# Designing a minibinder against a DoxX family membrane protein

The surface this binder covers is a long, mostly hydrophobic stretch of helices on a DoxX family membrane protein from Mycobacteriales, with polar and charged residues at both ends. The binder has 79 residues and meets it with two helices and an acidic connecting loop.

Target sequence: MLSRLSPRQLARALAGMLLTIGTLHFVAPKPFDEIIPEEIPADPRMLTYASGVAEVALGVGLLVPATRKPSAALAAALFVAVYPANINMVRLWWHKPAIYKAIALGRLPLQFPMIAAAIKVFRAS

Starting binder: DDDDEIFVVLKALLAFLLYQIAIVISDDDDDDDGDDNTRYVLLLTVVLLFDFLFVLLMILDRRERRRRRRRRRRRRRRR

Predicted complex (target, then binder):
């Protein structure tokens, strides 16, 4: 009973993800501050807000046909750029109960389908 | 406030799930290789569910750390 979806609908789904997580950076920034690697020489709150702005802007760009193609390319680049924070989450939660580790480890491979989805939208736009 | 954070996160999760449902049931007039795109939409939904679980667990962990610190401060004051 799976729905058939167009590349336009994939772009809408990707936009929804970016708008949601991007907005979350502003309304609940502390979890995002805490996963930023200490090795990055920048204020974590500023990085959280900057990535939130980028994510919301790219989400909006994906919804507009005229900007969809460049927004998809930049979304793919953004997903690559934020991957170190996801790795840092594994490092931070390594000694926590199994459920924490499972979420952190399970999230790492999911980055690749995210990037692939963004590239698919880029090619179809 | 931690309770406000959790409430906001849960509202964002609900809004996203409703948005994804609307996409899945929407008209596909531009029908093409739809099964592949549907799989990507489902994978994106799973990805964001992991991110919501991460956010919620971070908030709950921070609350527990605050509770432990307050209890330790009270014990020090009684000595």
């Amino acid at each position: 009973m799976l729905s058939r979806l167009s590349p336009r609908q994939l772009a809408r789904a990707l936009a929804g993800m970016l708008l949601t997580i991007g907005t979350l950076h502003f309304v609940a920034p502390k979890p995002f501050d805490e996963i930023i690697p200490e090795e990055i020489p920048a204020d974590p709150r500023m990085l959280t807000y900057a990535s939130g702005v980028a994510e919301v802007a790219l989400g909006v760009g994906l919804l507009v046909p005229a900007t969809r193609k460049p927004s998809a390319a930049l979304a793919a680049a953004l997903f690559v750029a934020v991957y170190p924070a996801n790795i840092n989450m594994v490092r931070l939660w390594w000694h926590k109960p199994a459920i924490y580790k499972a979420i952190a480890l399970g999230r790492l491979p999911l980055q690749f389908p995210m990037i692939a989805a963004a590239i698919k939208v880029f090619r179809a736009s | 406030d931690d309770d406000d954070e959790i409430f906001v996160v849960l509202k964002a999760l609900l809004a996203f799930l409703l948005y994804q449902i609307a996409i899945v049931i929407s008209d596909d007039d531009d029908d093409d290789d739809g099964d592949d795109n549907t799989r990507y939409v489902l994978l994106l939904t799973v990805v964001l569910l992991f991110d919501f679980l991460f956010v919620l667990l971070m908030i709950l962990d921070r609350r527990e750390r605050r509770r432990r610190r307050r209890r330790r401060r009270r014990r020090r004051r009684r000595r």

Every structure and every verdict on binding here is computed, and none is measured. Each trial modifies the running best and is compared with it. Target residues are marked as such, and all others belong to the binder.

## Trial 1: L44A/F50P/L57V

Predicted affinity decreases sharply with L44A/F50P/L57V, and no reliable complex emerges. All three sit on helix 2: L44 against target A13, L14, M17, M114 and A117, F50 against target I103 through L110, and L57 by target W93 and Y100. Smaller side chains probably leave gaps and proline may disrupt the helix, but the effects cannot be separated.

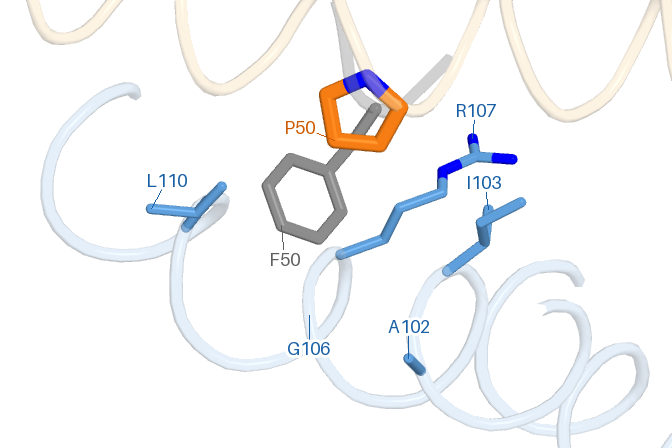
F50P near target I103, G106, R107 and L110, with the old side chain gray, the new one orange and target residues blue. Only one of the repeated predictions is pictured each time, with dashes for its possible hydrogen bonds; the text counts only contacts that most of the models share.

## Trial 2: E5W/A12F/L57A/R65A

E5W/A12F/L57A/R65A ranks far lower, with no trustworthy pose. On helix 1, tryptophan replaces a marginal contact and phenylalanine may crowd target L24, where A12 rests. On helix 2, the alanines remove the leucine lying on target W93, Y100 and I103 and the arginine paired with target E34.

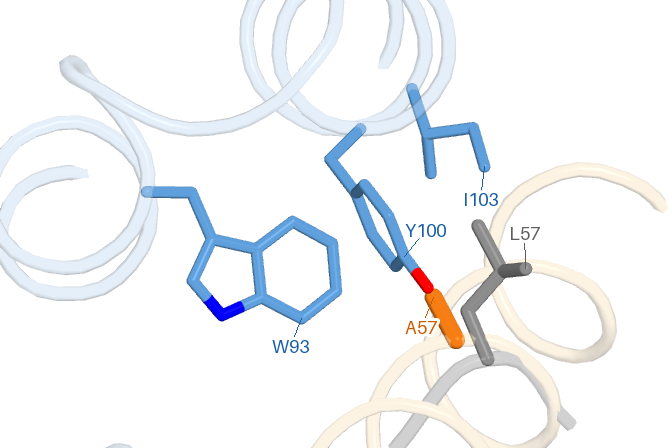
L57A beside target W93, Y100 and I103.

## Trial 3: V46I

V46I leaves predicted affinity about the same. Either side chain only grazes target L110 from helix 2, so the extra carbon appears to add little.

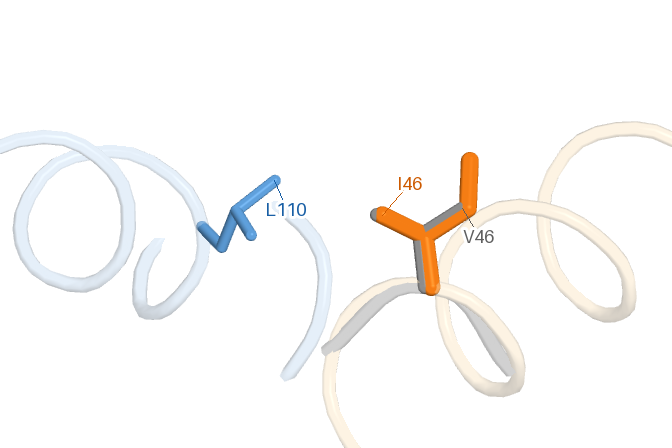
V46I beside target L110.

## Trial 4: Q20K/S26L/N37S

With Q20K/S26L/N37S, the design ranks much lower and its placement becomes uncertain. Q20 only brushes target A13, but S26 in the loop hydrogen-bonds to target Q9, which a leucine side chain cannot do. N37, early in helix 2, bonds to target K120 and the backbone of target L5, and serine may be too short to reach both.

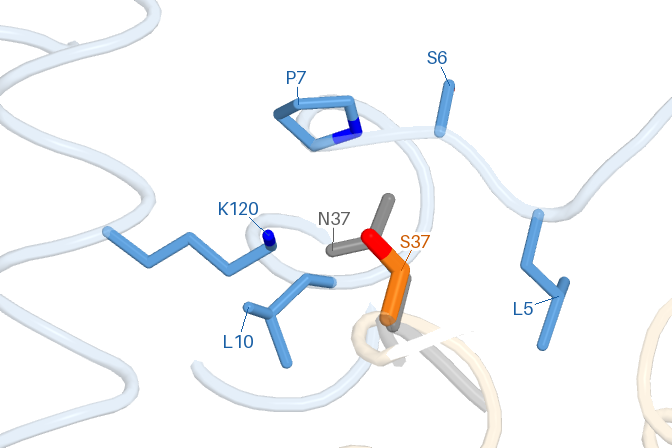
N37S among target L5, S6, L10 and K120.

## Trial 5: R65K

R65K makes no appreciable difference to the ranking. The arginine on helix 2 forms a salt bridge with target E34, while lysine finds no lasting partner. That bridge seems dispensable.

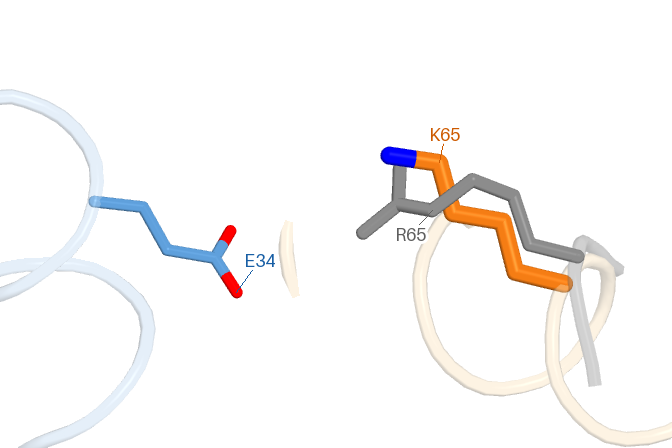
R65K beside target E34.

## Trial 6: D28S/D35I/L48Y/V55G

Predicted affinity decreases steeply for D28S/D35I/L48Y/V55G, which has no dependable pose. The aspartates make only faint contact near target R4, so the middle of helix 2 is the likelier cause. Tyrosine brings bulk and a hydroxyl where L48 meets target M17, T20 and I21. Glycine gives up V55's contact with target P31 and F32 and tends to weaken helices.

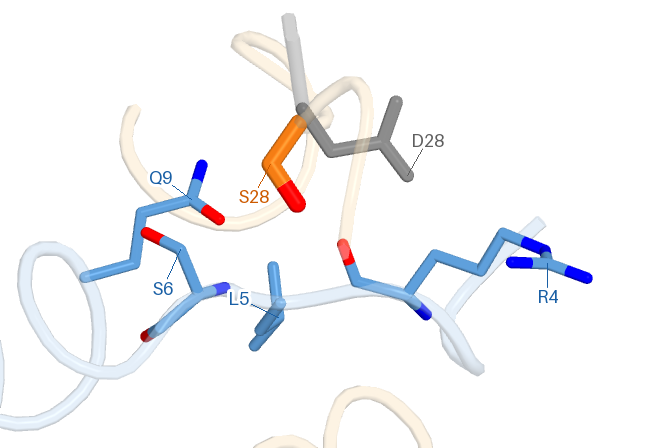
D28S near target R4, L5, S6 and Q9.

## Trial 7: D33L/D36N/V47F/D51E

D33L/D36N/V47F/D51E ranks lower. On helix 2, F47 extends valine's contacts to target M17, I21 and Q111, and E51 keeps the salt bridge to target R107. However, N36 loses the bridge to target K120, L33 has no steady contact, and hydrogen bonds to target S3, L5 and Q9 disappear in and beside the loop. These polar losses may outweigh the added packing.

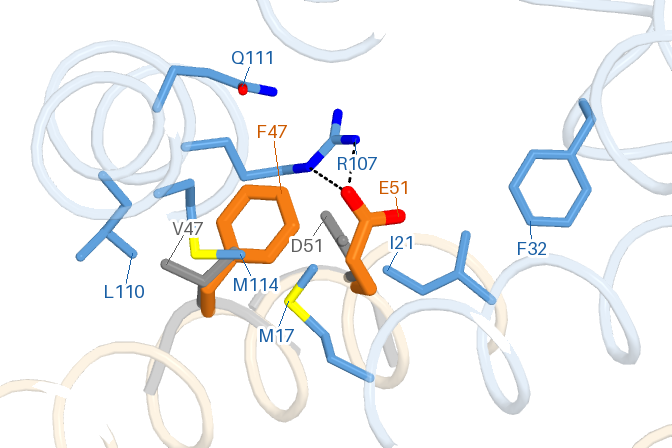
V47F and D51E among target M17, I21, R107, L110 and M114.

## Trial 8: D33A/G34T/N37T

Predicted affinity increases with D33A/G34T/N37T, which becomes the running best. In the loop, A33 settles against target R4 and L5, where aspartate made little contact, and T34 keeps the backbone hydrogen bond to target L5. T37 gives up asparagine's hydrogen bonds but adds packing on target L10 and K120. A closer fit around the target's N-terminus may explain the gain, though no change is tested alone.

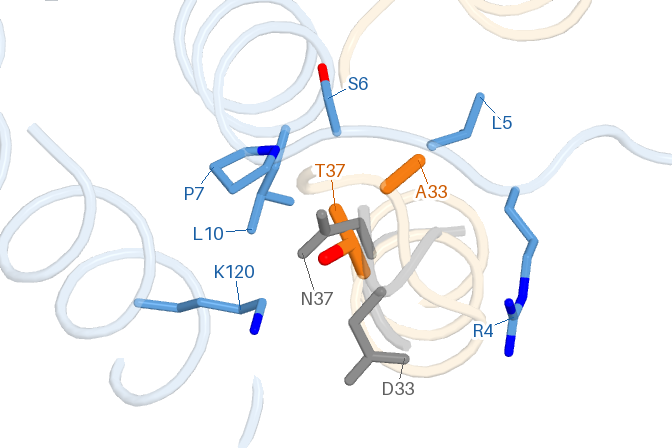
N37T and D33A near target R4, L5, S6, L10 and K120.

## Trial 9: M58S

M58S ranks higher and is carried forward. Methionine, late in helix 2, lies against target P31, E34 and W93. Serine keeps the P31 contact and hydrogen-bonds to target E34, while neighboring L57 gains contact with target I99 and a backbone hydrogen bond to target Y100. A small polar side chain plausibly suits the glutamate and lets the helix sit closer.

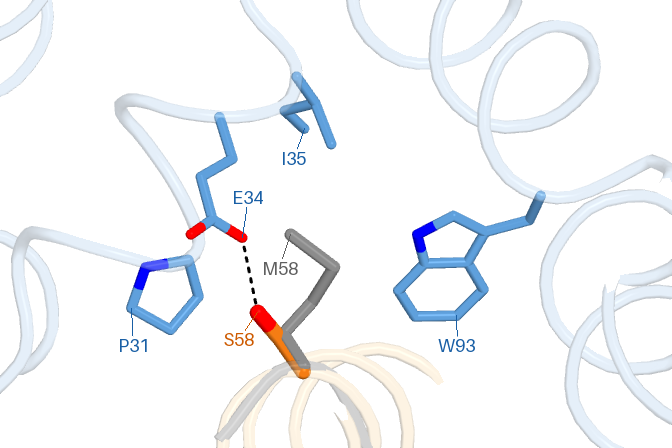
M58S among target P31, E34, I35 and W93.

## Trial 10: S26E

S26E decreases predicted affinity. Glutamate gains a salt bridge to target R12, but the loop loses serine's hydrogen bonds to target Q9, and T38 loses its bond to the backbone of target S3. Here the new charge pair apparently fails to make up for them.

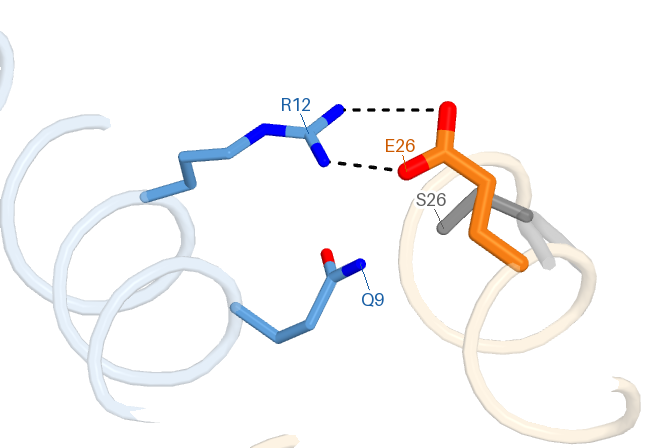
S26E beside target Q9 and R12.

## Trial 11: V55L

The ranking holds steady with V55L. Valine on helix 2 touches target F32, and leucine also reaches target P31, while L48 slips off target T20. The site seems to accept either hydrophobic side chain.

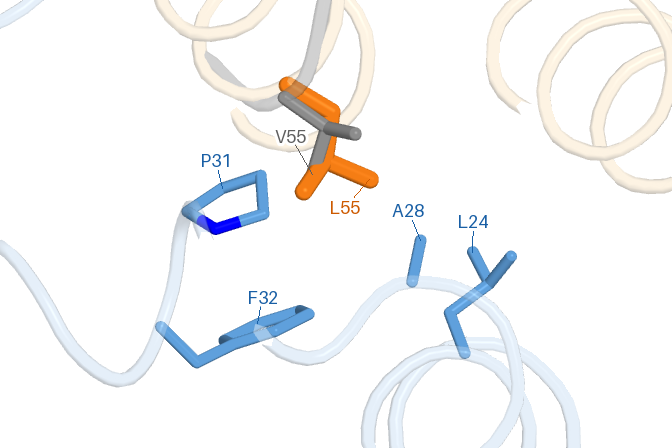
V55L near target L24, A28, P31 and F32.

## Trial 12: D35E/Y40L/V47A/L53D

D35E/Y40L/V47A/L53D increases predicted affinity, and the running best takes all four changes, each on helix 2. E35 trades a salt bridge with target R4 for packing on target L2. L40 keeps tyrosine's contacts with target L10 and A117, exchanging target A116 and K120 for P113. A47 still touches target L110 and M114, and D53 still touches target I103.

Elsewhere, T37 gains a hydrogen bond to target K120 as D36 loses its bridge there. Smaller residues at 40 and 47 may seat the helix better, but the contacts do not clearly explain the gain.

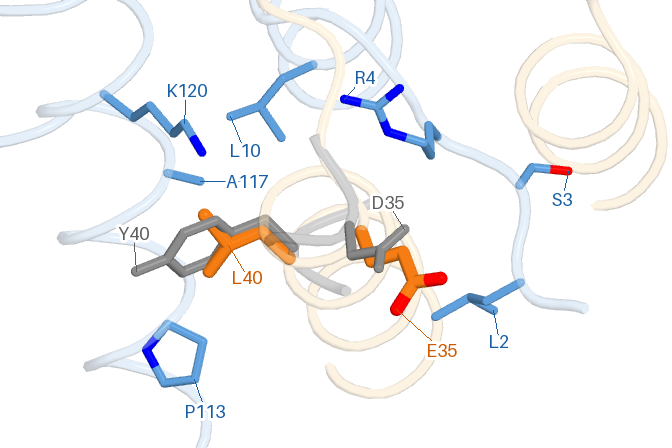
Y40L and D35E near target L2, R4, L10, P113, A117 and K120.

## Trial 13: I23T/R39L/D61K

A large decrease in predicted affinity follows I23T/R39L/D61K, and the binding pose is unresolved. Threonine offers less hydrophobic surface where I23, on helix 1, meets target R12 and A13. On helix 2, R39 hardly reaches the target, while D61 pairs with target K96, which lysine would be expected to repel. Either loss could contribute.

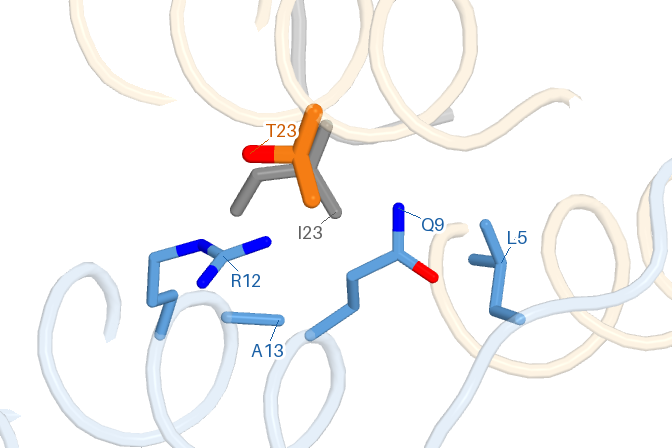
I23T near target Q9, R12 and A13, with the variant laid onto the earlier design's pose.

## Trial 14: F16Y/S26E/D32E

F16Y/S26E/D32E ranks level with the running best. Y16 on helix 1 firms up a light contact with target G16, and E32 stays on target P7. E26 again bridges to target R12, but now keeps a backbone hydrogen bond to target Q9. That, or the accompanying changes, may offset the cost it has alone.

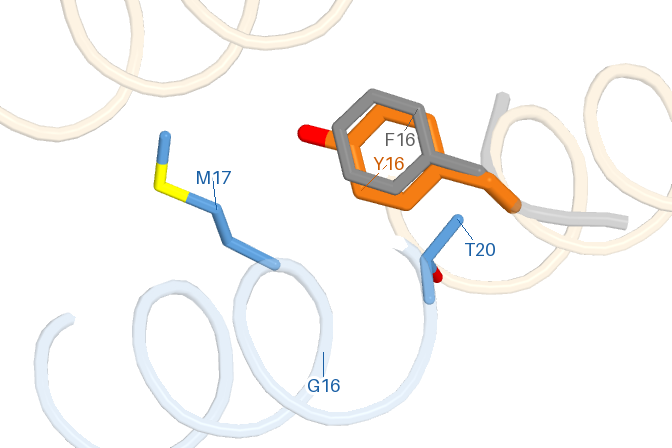
F16Y beside target G16, M17 and T20.

## Trial 15: F16V/Q20A/D27G

F16V/Q20A/D27G ranks far lower. V16 touches target T20, but A20 loses glutamine's contact with target A13, and G27 drops a faint one with target Q9. Contacts from A33, E35 and T38 to the target's N-terminus also vanish. Glycine may loosen the loop, although these modest losses do not fully account for the size of the drop.

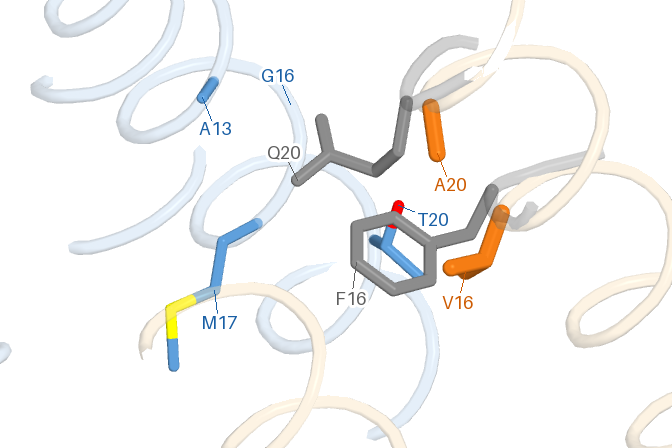
F16V and Q20A near target A13, G16, M17 and T20.

## Trial 16: V9I/D28Y/L57F

Predicted affinity decreases with V9I/D28Y/L57F. Position 9 stays peripheral on helix 1. In the loop, Y28 gains a hydrogen bond to target R12 but gives up aspartate's bond to target S6 and salt bridge to target R8. F57 shifts from target W93 toward I99. Both the lost charge pair and the altered packing are plausible causes.

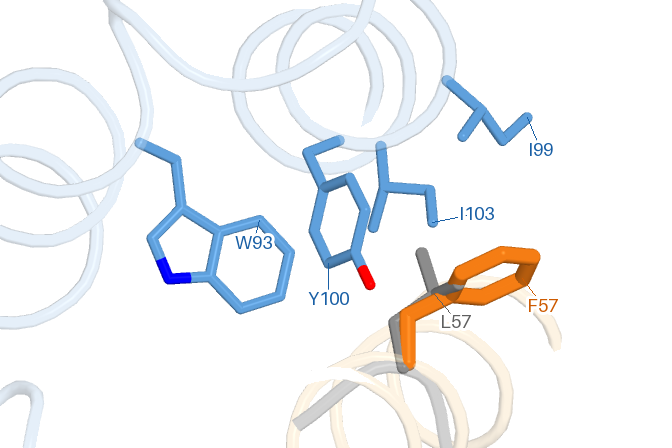
L57F among target W93, I99, Y100 and I103.

## Trial 17: Y19L/E35N/L44F/A47M

Y19L/E35N/L44F/A47M ranks much lower, leaving no credible complex to inspect. Leucine cannot make the hydrogen bond that Y19 sends from helix 1 to the backbone of target R12, and asparagine shortens the side chain resting on target L2. F44 and M47 both add bulk beside target M114, which may overfill that patch.

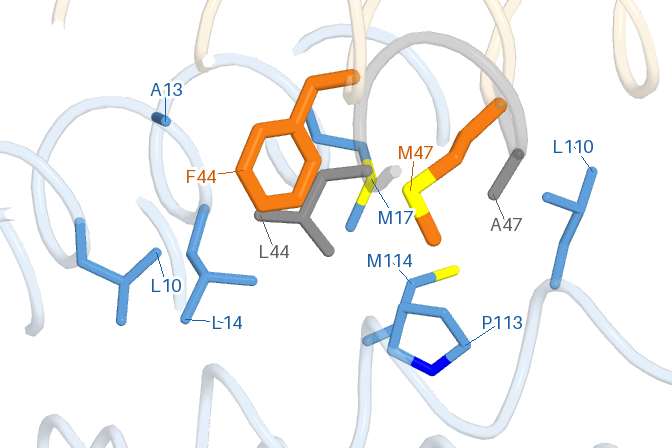
L44F and A47M among target A13, L14, M17, L110 and M114.

## Trial 18: T38A

Predicted affinity is essentially unchanged by T38A. Threonine, early in helix 2, packs on target L2, S3 and L5 and hydrogen-bonds to the backbone there, whereas alanine keeps only the L5 contact. New hydrogen bonds from I23 to target Q9 and from T34 to target K120 may compensate.

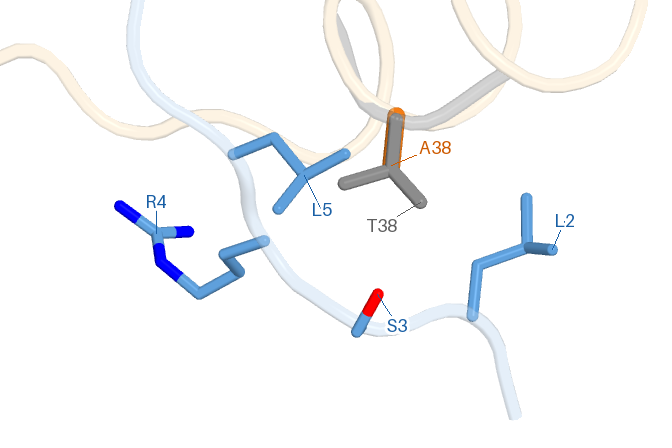
T38A near target L2, S3, R4 and L5.

## The final design

The overall best comes from trial 12 and carries D33A/G34T/D35E/N37T/Y40L/V47A/L53D/M58S. It ranks far higher than the start, and its interface is predicted with confidence.

Final binder: DDDDEIFVVLKALLAFLLYQIAIVISDDDDDDATEDTTRLVLLLTVALLFDFDFVLLSILDRRERRRRRRRRRRRRRRR

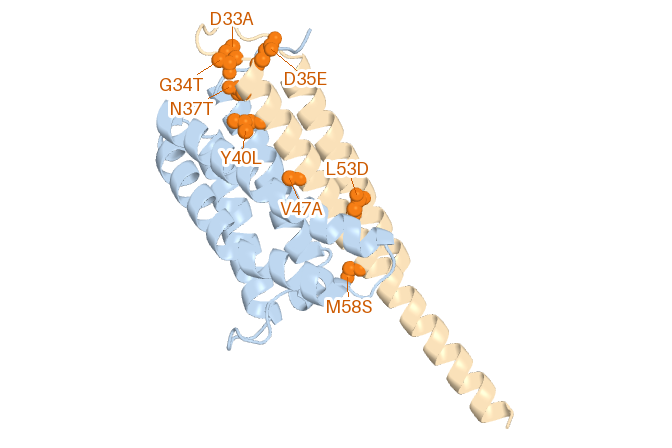
The final complex, with the target pale blue, the binder pale orange and side chains that differ from the start as orange spheres.

## What this target wants from a binder

The predictions favor a hydrophobic face along helix 2. V41, L44 and L48 cover the target from L10 to I21, F50 lies on target I103 and L110, and F54 and L57 meet target W93. The best design has leucine at 40, alanine at 47 and an acid at 51 paired with target R107. Positions 46 and 55 tolerate a slightly larger aliphatic residue.

The ends favor well-placed polar groups. At one, S26 bonds to target Q9, D28 and D30 pair with target R8, and compact residues at 33, 34 and 37 fit around target L5, with Y19 and I23 resting on target R12. At the other, S58 bonds to target E34, the only gain traced to a single change, and D61 pairs with target K96. The side chains of T38 and R65 appear replaceable.

The predictions argue against glutamate at 26 on its own. More tentatively, since these come only in combinations, they disfavor proline or glycine in helix 2, replacing the leucines at 44, 48 or 57, bulk at 47, shrinking the contact residues of helix 1, and removing the acids at 28 and 61.